# Fitting an antibody Fv to ribonuclease VapC

The surface of ribonuclease VapC covered by the starting antibody Fv combined hydrophobic side chains, an acidic loop and an exposed strand edge. Every structure and binding outcome here was predicted by a model, and none was measured experimentally.

Target: MIVLDAGVLIAHLAVEDVHRDAAFEILDTEDDLLIHPLTLAEALVHPARVGTEREDLARIDSLGLLRREESVDEPVRIARLRAASSMKLPDCAVLATAESFGATLATFDRRLADVARSRGVEVVGV

Starting Fv: VH: QVQLVQSGAEVKKPGASVKVSCKASGYIFIPLMYSWVRQAPGQGIEWMGWIYLLDSESNYAQKVQGRVTMTTDRSTSTAYMDLRSLRSDDTAVYYCARERNLLLYYEIRFSTMGVWGQGTTVTVSS VL: DVVMTQSPLSLPVTLGQPASISCRSSQSLLGSDSSRSLNWFQQRPGQSPRRLIYKVSKRSSGVPDRFSGSGSGTDFTLKISRVEAEDVGFYYCMQNLQQTATFGGGTKVEIK

Computed backbone of the complex, before any changes:
């Protein structure tokens, strides 16, 4: 199971991105891909600004991504990560999700990757 | 991994029908392909067909064509296989399997059966 | 109809030694994307089948690296570099060319 950060989805959706080929290789896998609702929203911000959010959501839906059912302790786990680090809340949500499912985290963000590895989370992308 | 939980064992008479369920627990799926296979006692694995969640497109093995219907319920993440006009040679363990679409193959509807349910024993006897 | 033929049907092996299972299709699995249409499954005694290999050579998540797949066209091979006791069971190849699937007849791996 692989949890995606927004940077992977953004690289896949972009016409020009330095990480486009790497994003494709991450997404073209038989492993289950998991996305947090906040990550999905983050990836759709630029599409929403230019009016392509419905088309880009359809492209994302074709990836067969899992969305977790709600967890009552997720807010506490995210809050603990935010309090213990300088990470922004979206990154805390991705990392908390990877930890709770024992999943690999996919990111191109070296800082997030380093924090994830220090907590025993396997990382792909950097 | 997302688990597949199948309905319980069934005993049927010839001419009856059986409906086996297969549930993905703890997640909401957007597109997913479900495949169904069966294994008669002491025999190999026989493919029965697949169904694609997003548009409910299906493809059935010729041996069961006209007797099988595969359906899905996206709100409950449940797939169903209904086999009609049962015969004694339909006695088998029935398995569901799933995977997400691969980027290289998403238009071709490949099923590589990455995650399997626990199986459902169907016994057809006079 | 694509027929998948496995050999051997029974494979007694010694622990720690390599094992090799062959799978042959009645039609070439080559094409624009169809060279990737060969998969391998393991079924341990009393368990559901488990995918080991997809796209000819790609290991599924959690599958040990002692398992490897190779081949093209009509001839494909699953190799176990060092057989362990947990590797006992049946092994099946499967093709999924043209949106259908056909399994091989199976190979029983057992310890001598």
């Amino acid at each position: 199971m692989i949890v995606l950060d927004a940077g992977v989805l953004i690289a896949h959706l972009a016409v020009e991105d330095v990480h486009r080929d790497a994003a494709f290789e991450i997404l073209d896998t038989e492993d289950d891909l998991l996305i947090h609702p906040l990550t999905l929203a983050e990836a759709l911000v630029h599409p929403a600004r230019v009016g392509t959010e419905r088309e880009d959501l359809a492209r994302i839906d074709s990836l067969g991504l899992l969305r977790r059912e709600e967890s009552v302790d997720e807010p506490v786990r995210i809050a603990r990560l935010r309090a213990a680090s300088s990470m922004k809340l979206p990154d805390c949500a991705v990392l908390a999700t990877a930890e709770s499912f024992g999943a690999t985290l996919a990111t191109f963000d070296r800082r997030l990757a380093d924090v994830a590895r220090s907590r025993g989370v396997e990382v792909v992308g950097v | 991994q997302v688990q597949l939980v199948q309905s319980g064992a069934e005993v049927k008479k010839p001419g009856a029908s059986v409906k086996v369920s297969c549930k993905a627990s703890g997640y909401i799926f957007i597109p997913l392909m479900y495949s169904w296979v069966r294994q008669a006692p002491g025999q190999g694995i026989e493919w029965m067909g697949w169904i694609y969640l997003l548009d409910s497109e299906s493809n059935y093995a010729q041996k069961v064509q006209g007797r099988v219907t595969m359906t899905t319920d996206r709100s409950t993440s449940t797939a169903y296989m209904d086999l009609r006009s049962l015969r004694s040679d339909d006695t088998a363990v029935y398995y569901c399997a799933r995977e997400r679409n691969l980027l290289l193959y998403y238009e071709i509807r490949f099923s590589t059966m990455g995650v399997w349910g626990q199986g459902t024993t169907v016994t057809v006897s006079s | 109809d694509v027929v998948m033929t496995q050999s051997p049907l029974s494979l007694p092996v010694t622990l720690g030694q390599p094992a090799s299972i062959s799978c042959r299709s009645s039609q070439s699995l080559l094409g624009s994307d169809s060279s990737r249409s060969l998969n391998w499954f393991q079924q341990r005694p009393g368990q559901s089948p488990r995918r080991l290999i997809y796209k000819v050579s790609k290991r599924s998540s959690g599958v040990p690296d002692r398992f490897s797949g190779s081949g093209s066209g009509t001839d494909f091979t699953l190799k176990i570099s060092r057989v362990e006791a947990e590797d006992v069971g049946f092994y099946y190849c499967m093709q999924n060319l043209q949106q259908t699937a056909t399994f091989g007849g199976g190979t029983k791996v057992e310890i001598k």

Numbering ran sequentially along each chain, without an antibody numbering scheme. Each round altered the baseline, the best design up to that point.

## Round 1

Four heavy-chain substitutions, proline 31 to glycine, leucine 103 to tyrosine, tyrosine 105 to glycine and tyrosine 106 to glycine, gave a large predicted gain and became the baseline. The pose shifted: CDR-H3 position 103 left target Phe24, Leu27, Asp28 and Leu63 for His12 and Arg59. Heavy-chain Ile30 gained a backbone hydrogen bond with target Leu65. The glycines replaced residues without steady contacts and may have allowed the rearrangement, although no substitution was tested alone.

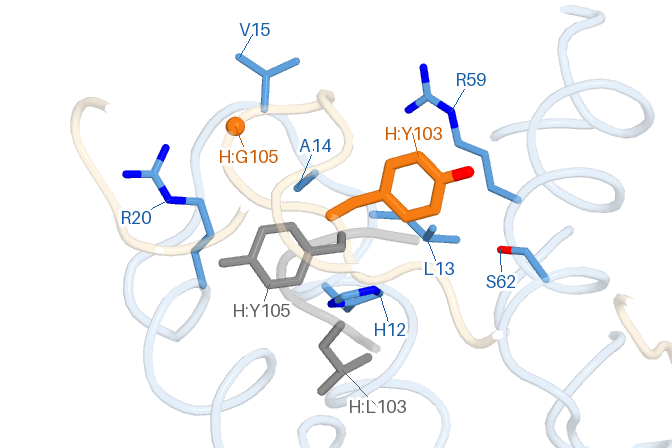
Heavy-chain leucine 103 to tyrosine and tyrosine 105 to glycine near target His12, Arg20 and Arg59, with the old binder overlaid on the new pose (old side chains gray, new orange, target blue). The close-ups each come from a single predicted structure, whose polar contacts are dashed; only those that persist from model to model count as bonds in the text.

## Round 2

Changing heavy-chain isoleucine 28 to valine, tyrosine 52 to lysine and leucine 53 to proline produced a predicted loss. Val28 kept the backbone bond with target Arg67, but in CDR-H2, Lys52 lost the tyrosine's packing on target Asp61 and Ser62. The proline may also have distorted that loop.

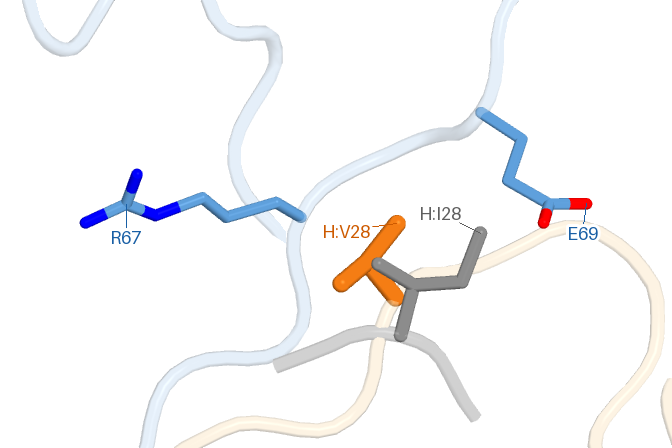
Heavy-chain isoleucine 28 to valine beside target Arg67 and Glu69.

## Round 3

With heavy-chain phenylalanine 29 to serine, arginine 100 to leucine and glycine 105 to isoleucine, the design came out far behind in the prediction. No reliable pose emerged. Phe29 had rested on target Leu66, while Arg100 had hydrogen-bonded to the target backbone at Asp31 and Leu63. Serine offered little hydrophobic surface, and leucine's side chain could donate no hydrogen bonds, so either might have contributed.

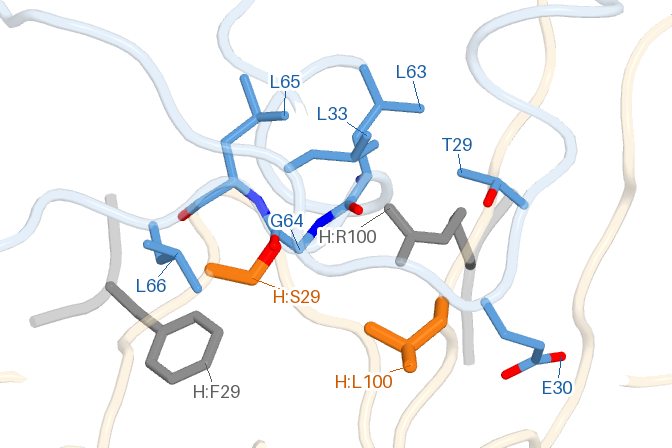
Heavy-chain arginine 100 to leucine and phenylalanine 29 to serine, overlaid on the earlier pose near target Leu63 and Leu66.

## Round 4

Heavy-chain isoleucine 30 to asparagine, leucine 54 to valine, phenylalanine 110 to tryptophan and glycine 114 to serine were together inferior by the score. Polar Asn30 lost the packing and backbone bond with target Leu65, and the shorter Val54 no longer held target Asp61. These changes seemed likelier causes than the other two, which removed only marginal contacts.

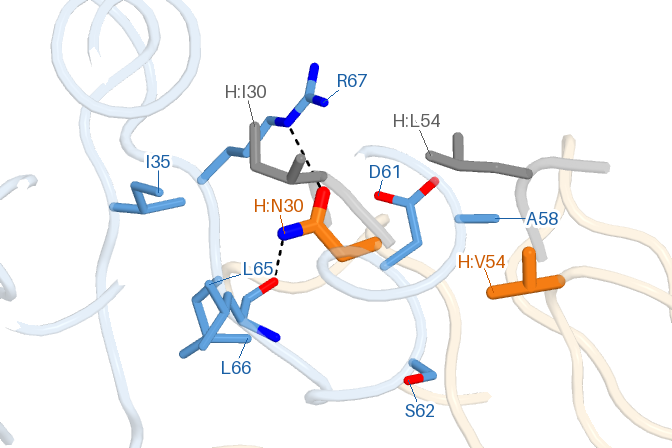
Heavy-chain isoleucine 30 to asparagine and leucine 54 to valine near target Asp61 and Leu65.

## Round 5

Substituting heavy-chain leucine 102 to proline, leucine 104 to asparagine and glycine 106 to methionine brought a large predicted loss. The model could not place the variant confidently. Both leucines had covered target Phe24, with Leu102 also reaching His12, Leu27 and Asp28, and Leu104 reaching Arg20. Stripping this hydrophobic cover while constraining the loop with proline was a plausible cause.

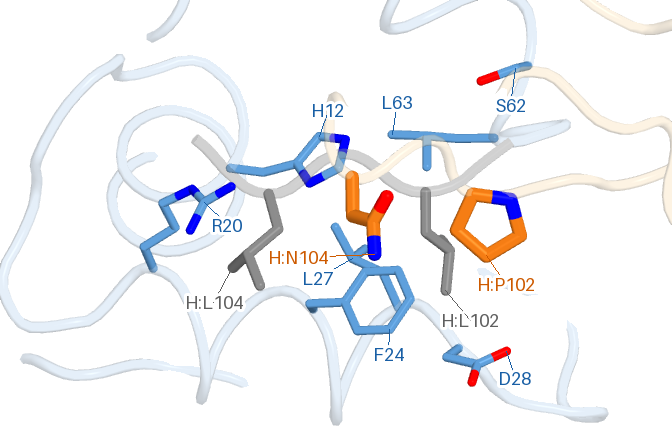
Heavy-chain leucine 102 to proline and leucine 104 to asparagine near target Arg20, Phe24 and Leu27.

## Round 6

Heavy-chain leucine 32 to glycine, asparagine 101 to arginine and arginine 109 to phenylalanine came out ahead in the prediction and were carried forward. All three positions kept their target partners: Asp61, Ser62 and Phe24, respectively. Phenylalanine perhaps suited the aromatic Phe24 better than arginine had. Heavy-chain Tyr27 also gained packing on target Leu34 and Phe101, while leaving Arg68.

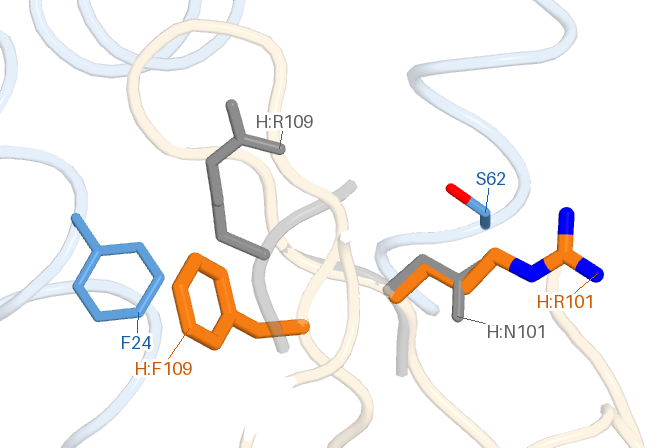
Heavy-chain asparagine 101 to arginine and arginine 109 to phenylalanine beside target Ser62 and Phe24.

## Round 7

Heavy-chain isoleucine 30 to tyrosine, arginine 98 to leucine and glycine 105 to tyrosine, with light-chain tyrosine 54 to asparagine, left the prediction about level, so the baseline stayed. Heavy-chain Tyr30 extended onto target Ile35 and Pro37, and Tyr105 hydrogen-bonded to target Asp21. However, heavy-chain position 98 lost its bond to target Gly64, and light-chain position 54 its bonds to target Asp28. These effects may have cancelled.

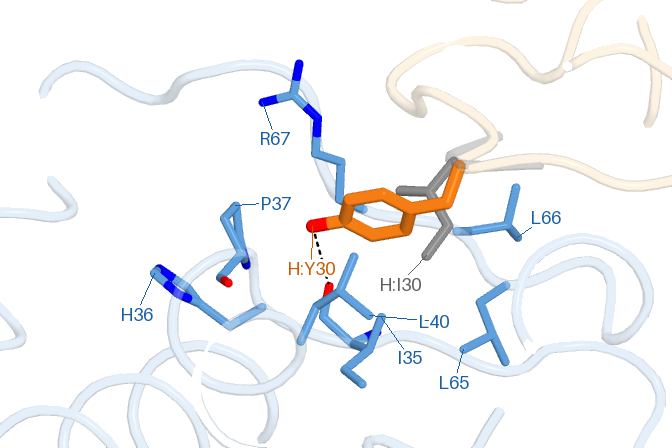
Heavy-chain isoleucine 30 to tyrosine among target Ile35, Pro37, Leu40 and Leu65.

## Round 8

A predicted loss followed heavy-chain isoleucine 30 to valine, arginine 101 to asparagine and valine 115 to asparagine. Val30 kept its backbone bond with target Leu65 but no longer reached Leu40, and Asn101 stayed bonded to target Ser62. Asn115 gave up packing on target Asp31, and heavy-chain Arg100 lost its salt bridge there. No single cause stood out.

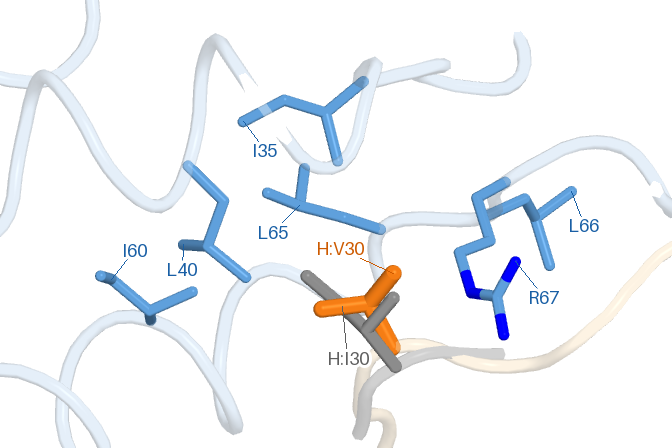
Heavy-chain isoleucine 30 to valine near target Ile35, Leu40 and Leu65.

## Round 9

The variant with heavy-chain glycine 26 to aspartate and arginine 101 to phenylalanine, plus light-chain serine 61 to phenylalanine, fell behind in the prediction. Heavy-chain Phe101 preserved the backbone bond with target Ser62, but light-chain Phe61 lost serine's hydrogen bond to target Glu30. Heavy-chain Asp26 also placed a possibly unfavorable negative charge near target Glu69.

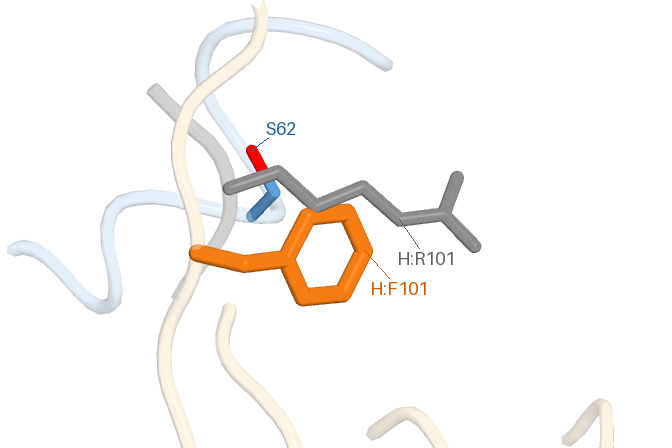
Heavy-chain arginine 101 to phenylalanine beside target Ser62.

## Round 10

Heavy-chain glycine 31 to arginine, arginine 100 to glycine and tyrosine 103 to phenylalanine, with light-chain serine 61 to phenylalanine, proved far inferior by the score. No dependable pose was found. Heavy-chain Arg100 had bridged to target Asp31 and bonded to the backbone of Leu27, Glu30 and Leu63, which a glycine could not replicate. Both phenylalanines also removed hydroxyls that had bonded to the target. As in round 3, losing Arg100 was a suspect, though never isolated.

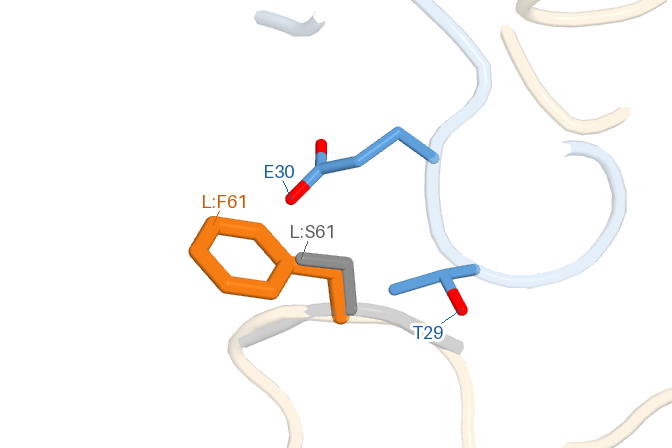
Light-chain serine 61 to phenylalanine, overlaid on the earlier pose near target Thr29 and Glu30.

## Round 11

Heavy-chain glycine 31 to asparagine and leucine 104 to isoleucine, with light-chain tyrosine 54 to phenylalanine, gave a predicted loss. Heavy-chain Asn31 gained packing on target Asp61, but Ile104 kept only target Phe24, losing Arg20 and Asp21. Light-chain Phe54 still lay against target Asp28 but lacked the hydroxyl for hydrogen bonding. Even conservative substitutions thus removed contacts that may have mattered.

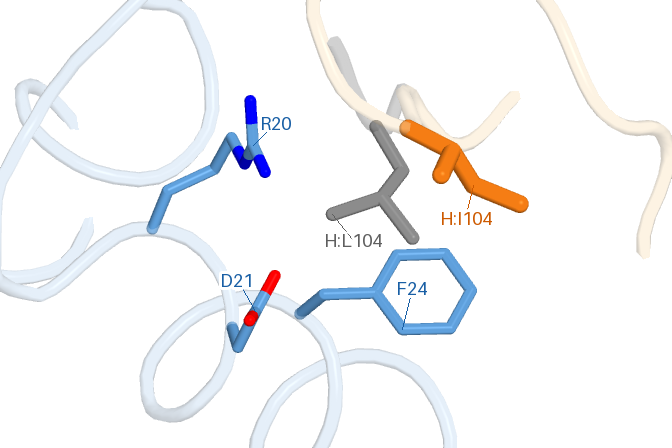
Heavy-chain leucine 104 to isoleucine beside target Arg20, Asp21 and Phe24.

## Round 12

Heavy-chain arginine 101 to glutamine, glycine 105 to tryptophan and phenylalanine 109 to tyrosine, with light-chain lysine 55 to tyrosine, drew roughly even by the score and were not kept. Heavy-chain Gln101 and Tyr109 preserved their contacts, while Trp105 packed on target Arg20 and bonded to Asp21. Light-chain Tyr55 traded a salt bridge with target Asp28 for packing, possibly offsetting any benefit.

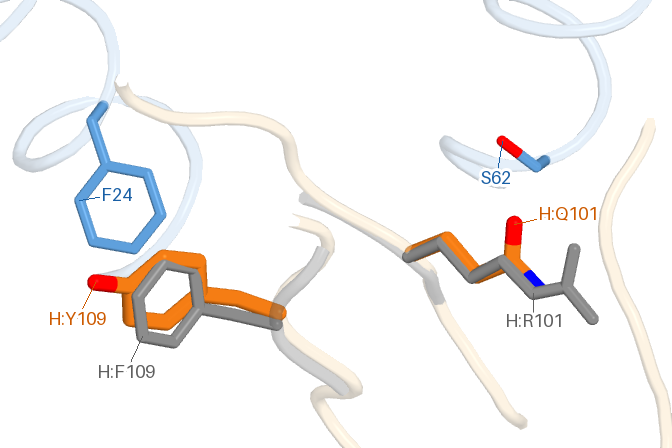
Heavy-chain arginine 101 to glutamine and phenylalanine 109 to tyrosine beside target Ser62 and Phe24.

## Round 13

Heavy-chain methionine 33 to phenylalanine and leucine 104 to tyrosine, with light-chain threonine 100 to proline, yielded a predicted gain and formed the new baseline. Heavy-chain Tyr104 retained packing on target Arg20 and Phe24 and added a hydrogen bond to Asp21, its ring and hydroxyl apparently suiting this mixed patch. Heavy-chain Phe33 only grazed target Ser62 and light-chain Pro100 made no lasting contact, though indirect effects remained possible.

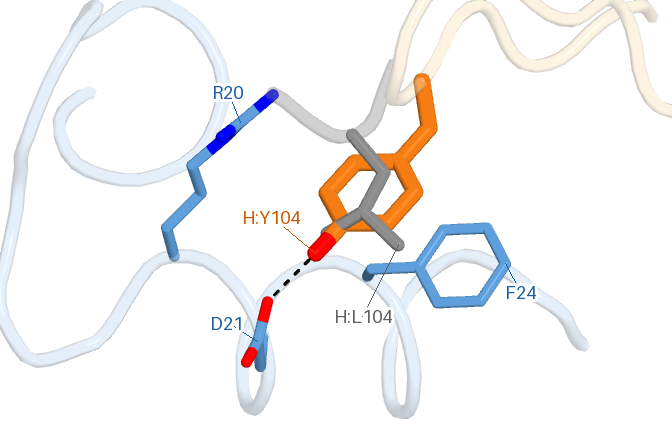
Heavy-chain leucine 104 to tyrosine beside target Arg20, Asp21 and Phe24.

## Round 14

Heavy-chain phenylalanine 29 to leucine, tyrosine 52 to aspartate, arginine 101 to glutamate and tyrosine 104 to leucine came out far behind in the prediction. Leu29 and Glu101 kept their target partners, Leu66 and Ser62. Asp52, however, replaced packing on target Ser62 with a like charge near Asp61, and Leu104 lost target Arg20 and Asp21. Repulsion and reduced coverage probably compounded each other.

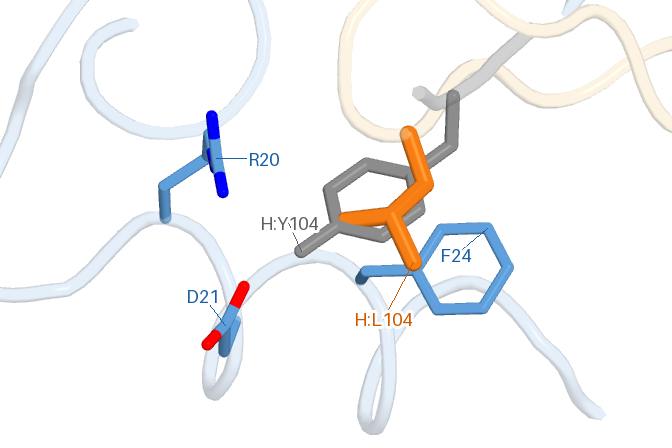
Heavy-chain tyrosine 104 to leucine beside target Arg20, Asp21 and Phe24.

## What the predictions favored

The best design came from round 13 and retained the substitutions of rounds 1 and 6. It was far superior to the start by the score, with a confidently modelled interface.

Final Fv: VH: QVQLVQSGAEVKKPGASVKVSCKASGYIFIGGFYSWVRQAPGQGIEWMGWIYLLDSESNYAQKVQGRVTMTTDRSTSTAYMDLRSLRSDDTAVYYCARERRLYYGGEIFFSTMGVWGQGTTVTVSS VL: DVVMTQSPLSLPVTLGQPASISCRSSQSLLGSDSSRSLNWFQQRPGQSPRRLIYKVSKRSSGVPDRFSGSGSGTDFTLKISRVEAEDVGFYYCMQNLQQPATFGGGTKVEIK

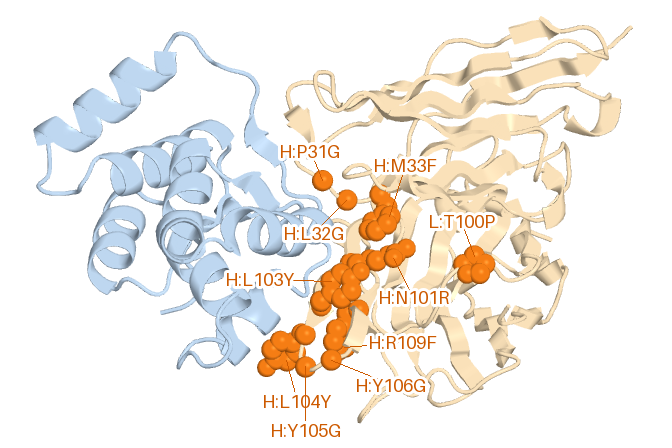
The whole final complex, with the target pale blue, the binder pale orange and side chains differing from the start as orange spheres.

Since substitutions came in groups, individual preferences remained inferences. Along the target's Leu65–Glu69 edge, the predictions favored backbone pairing through heavy-chain Gly26, Ile28 and Ile30, with large hydrophobic side chains at 27, 29 and 30. Around target Phe24, they favored heavy-chain Leu102, an aromatic residue at 109 and Tyr104, which also reached target Asp21.

The target's acidic loop was best matched by hydrogen-bond donors and positive charges: heavy-chain Arg100 to its backbone, light-chain Arg36 and Lys55 to Asp28, and light-chain Arg51 to Glu30. Near target Asp61 and Ser62, heavy-chain Tyr52, Leu54 and Tyr103 supplied packing, while position 101 kept its backbone bond with every side chain modelled in a stable pose.

The predictions weighed against replacing heavy-chain Arg100, putting polar residues at heavy-chain 29 or 30, thinning the cover on target Phe24, and adding negative charge near target Asp61 or Glu69.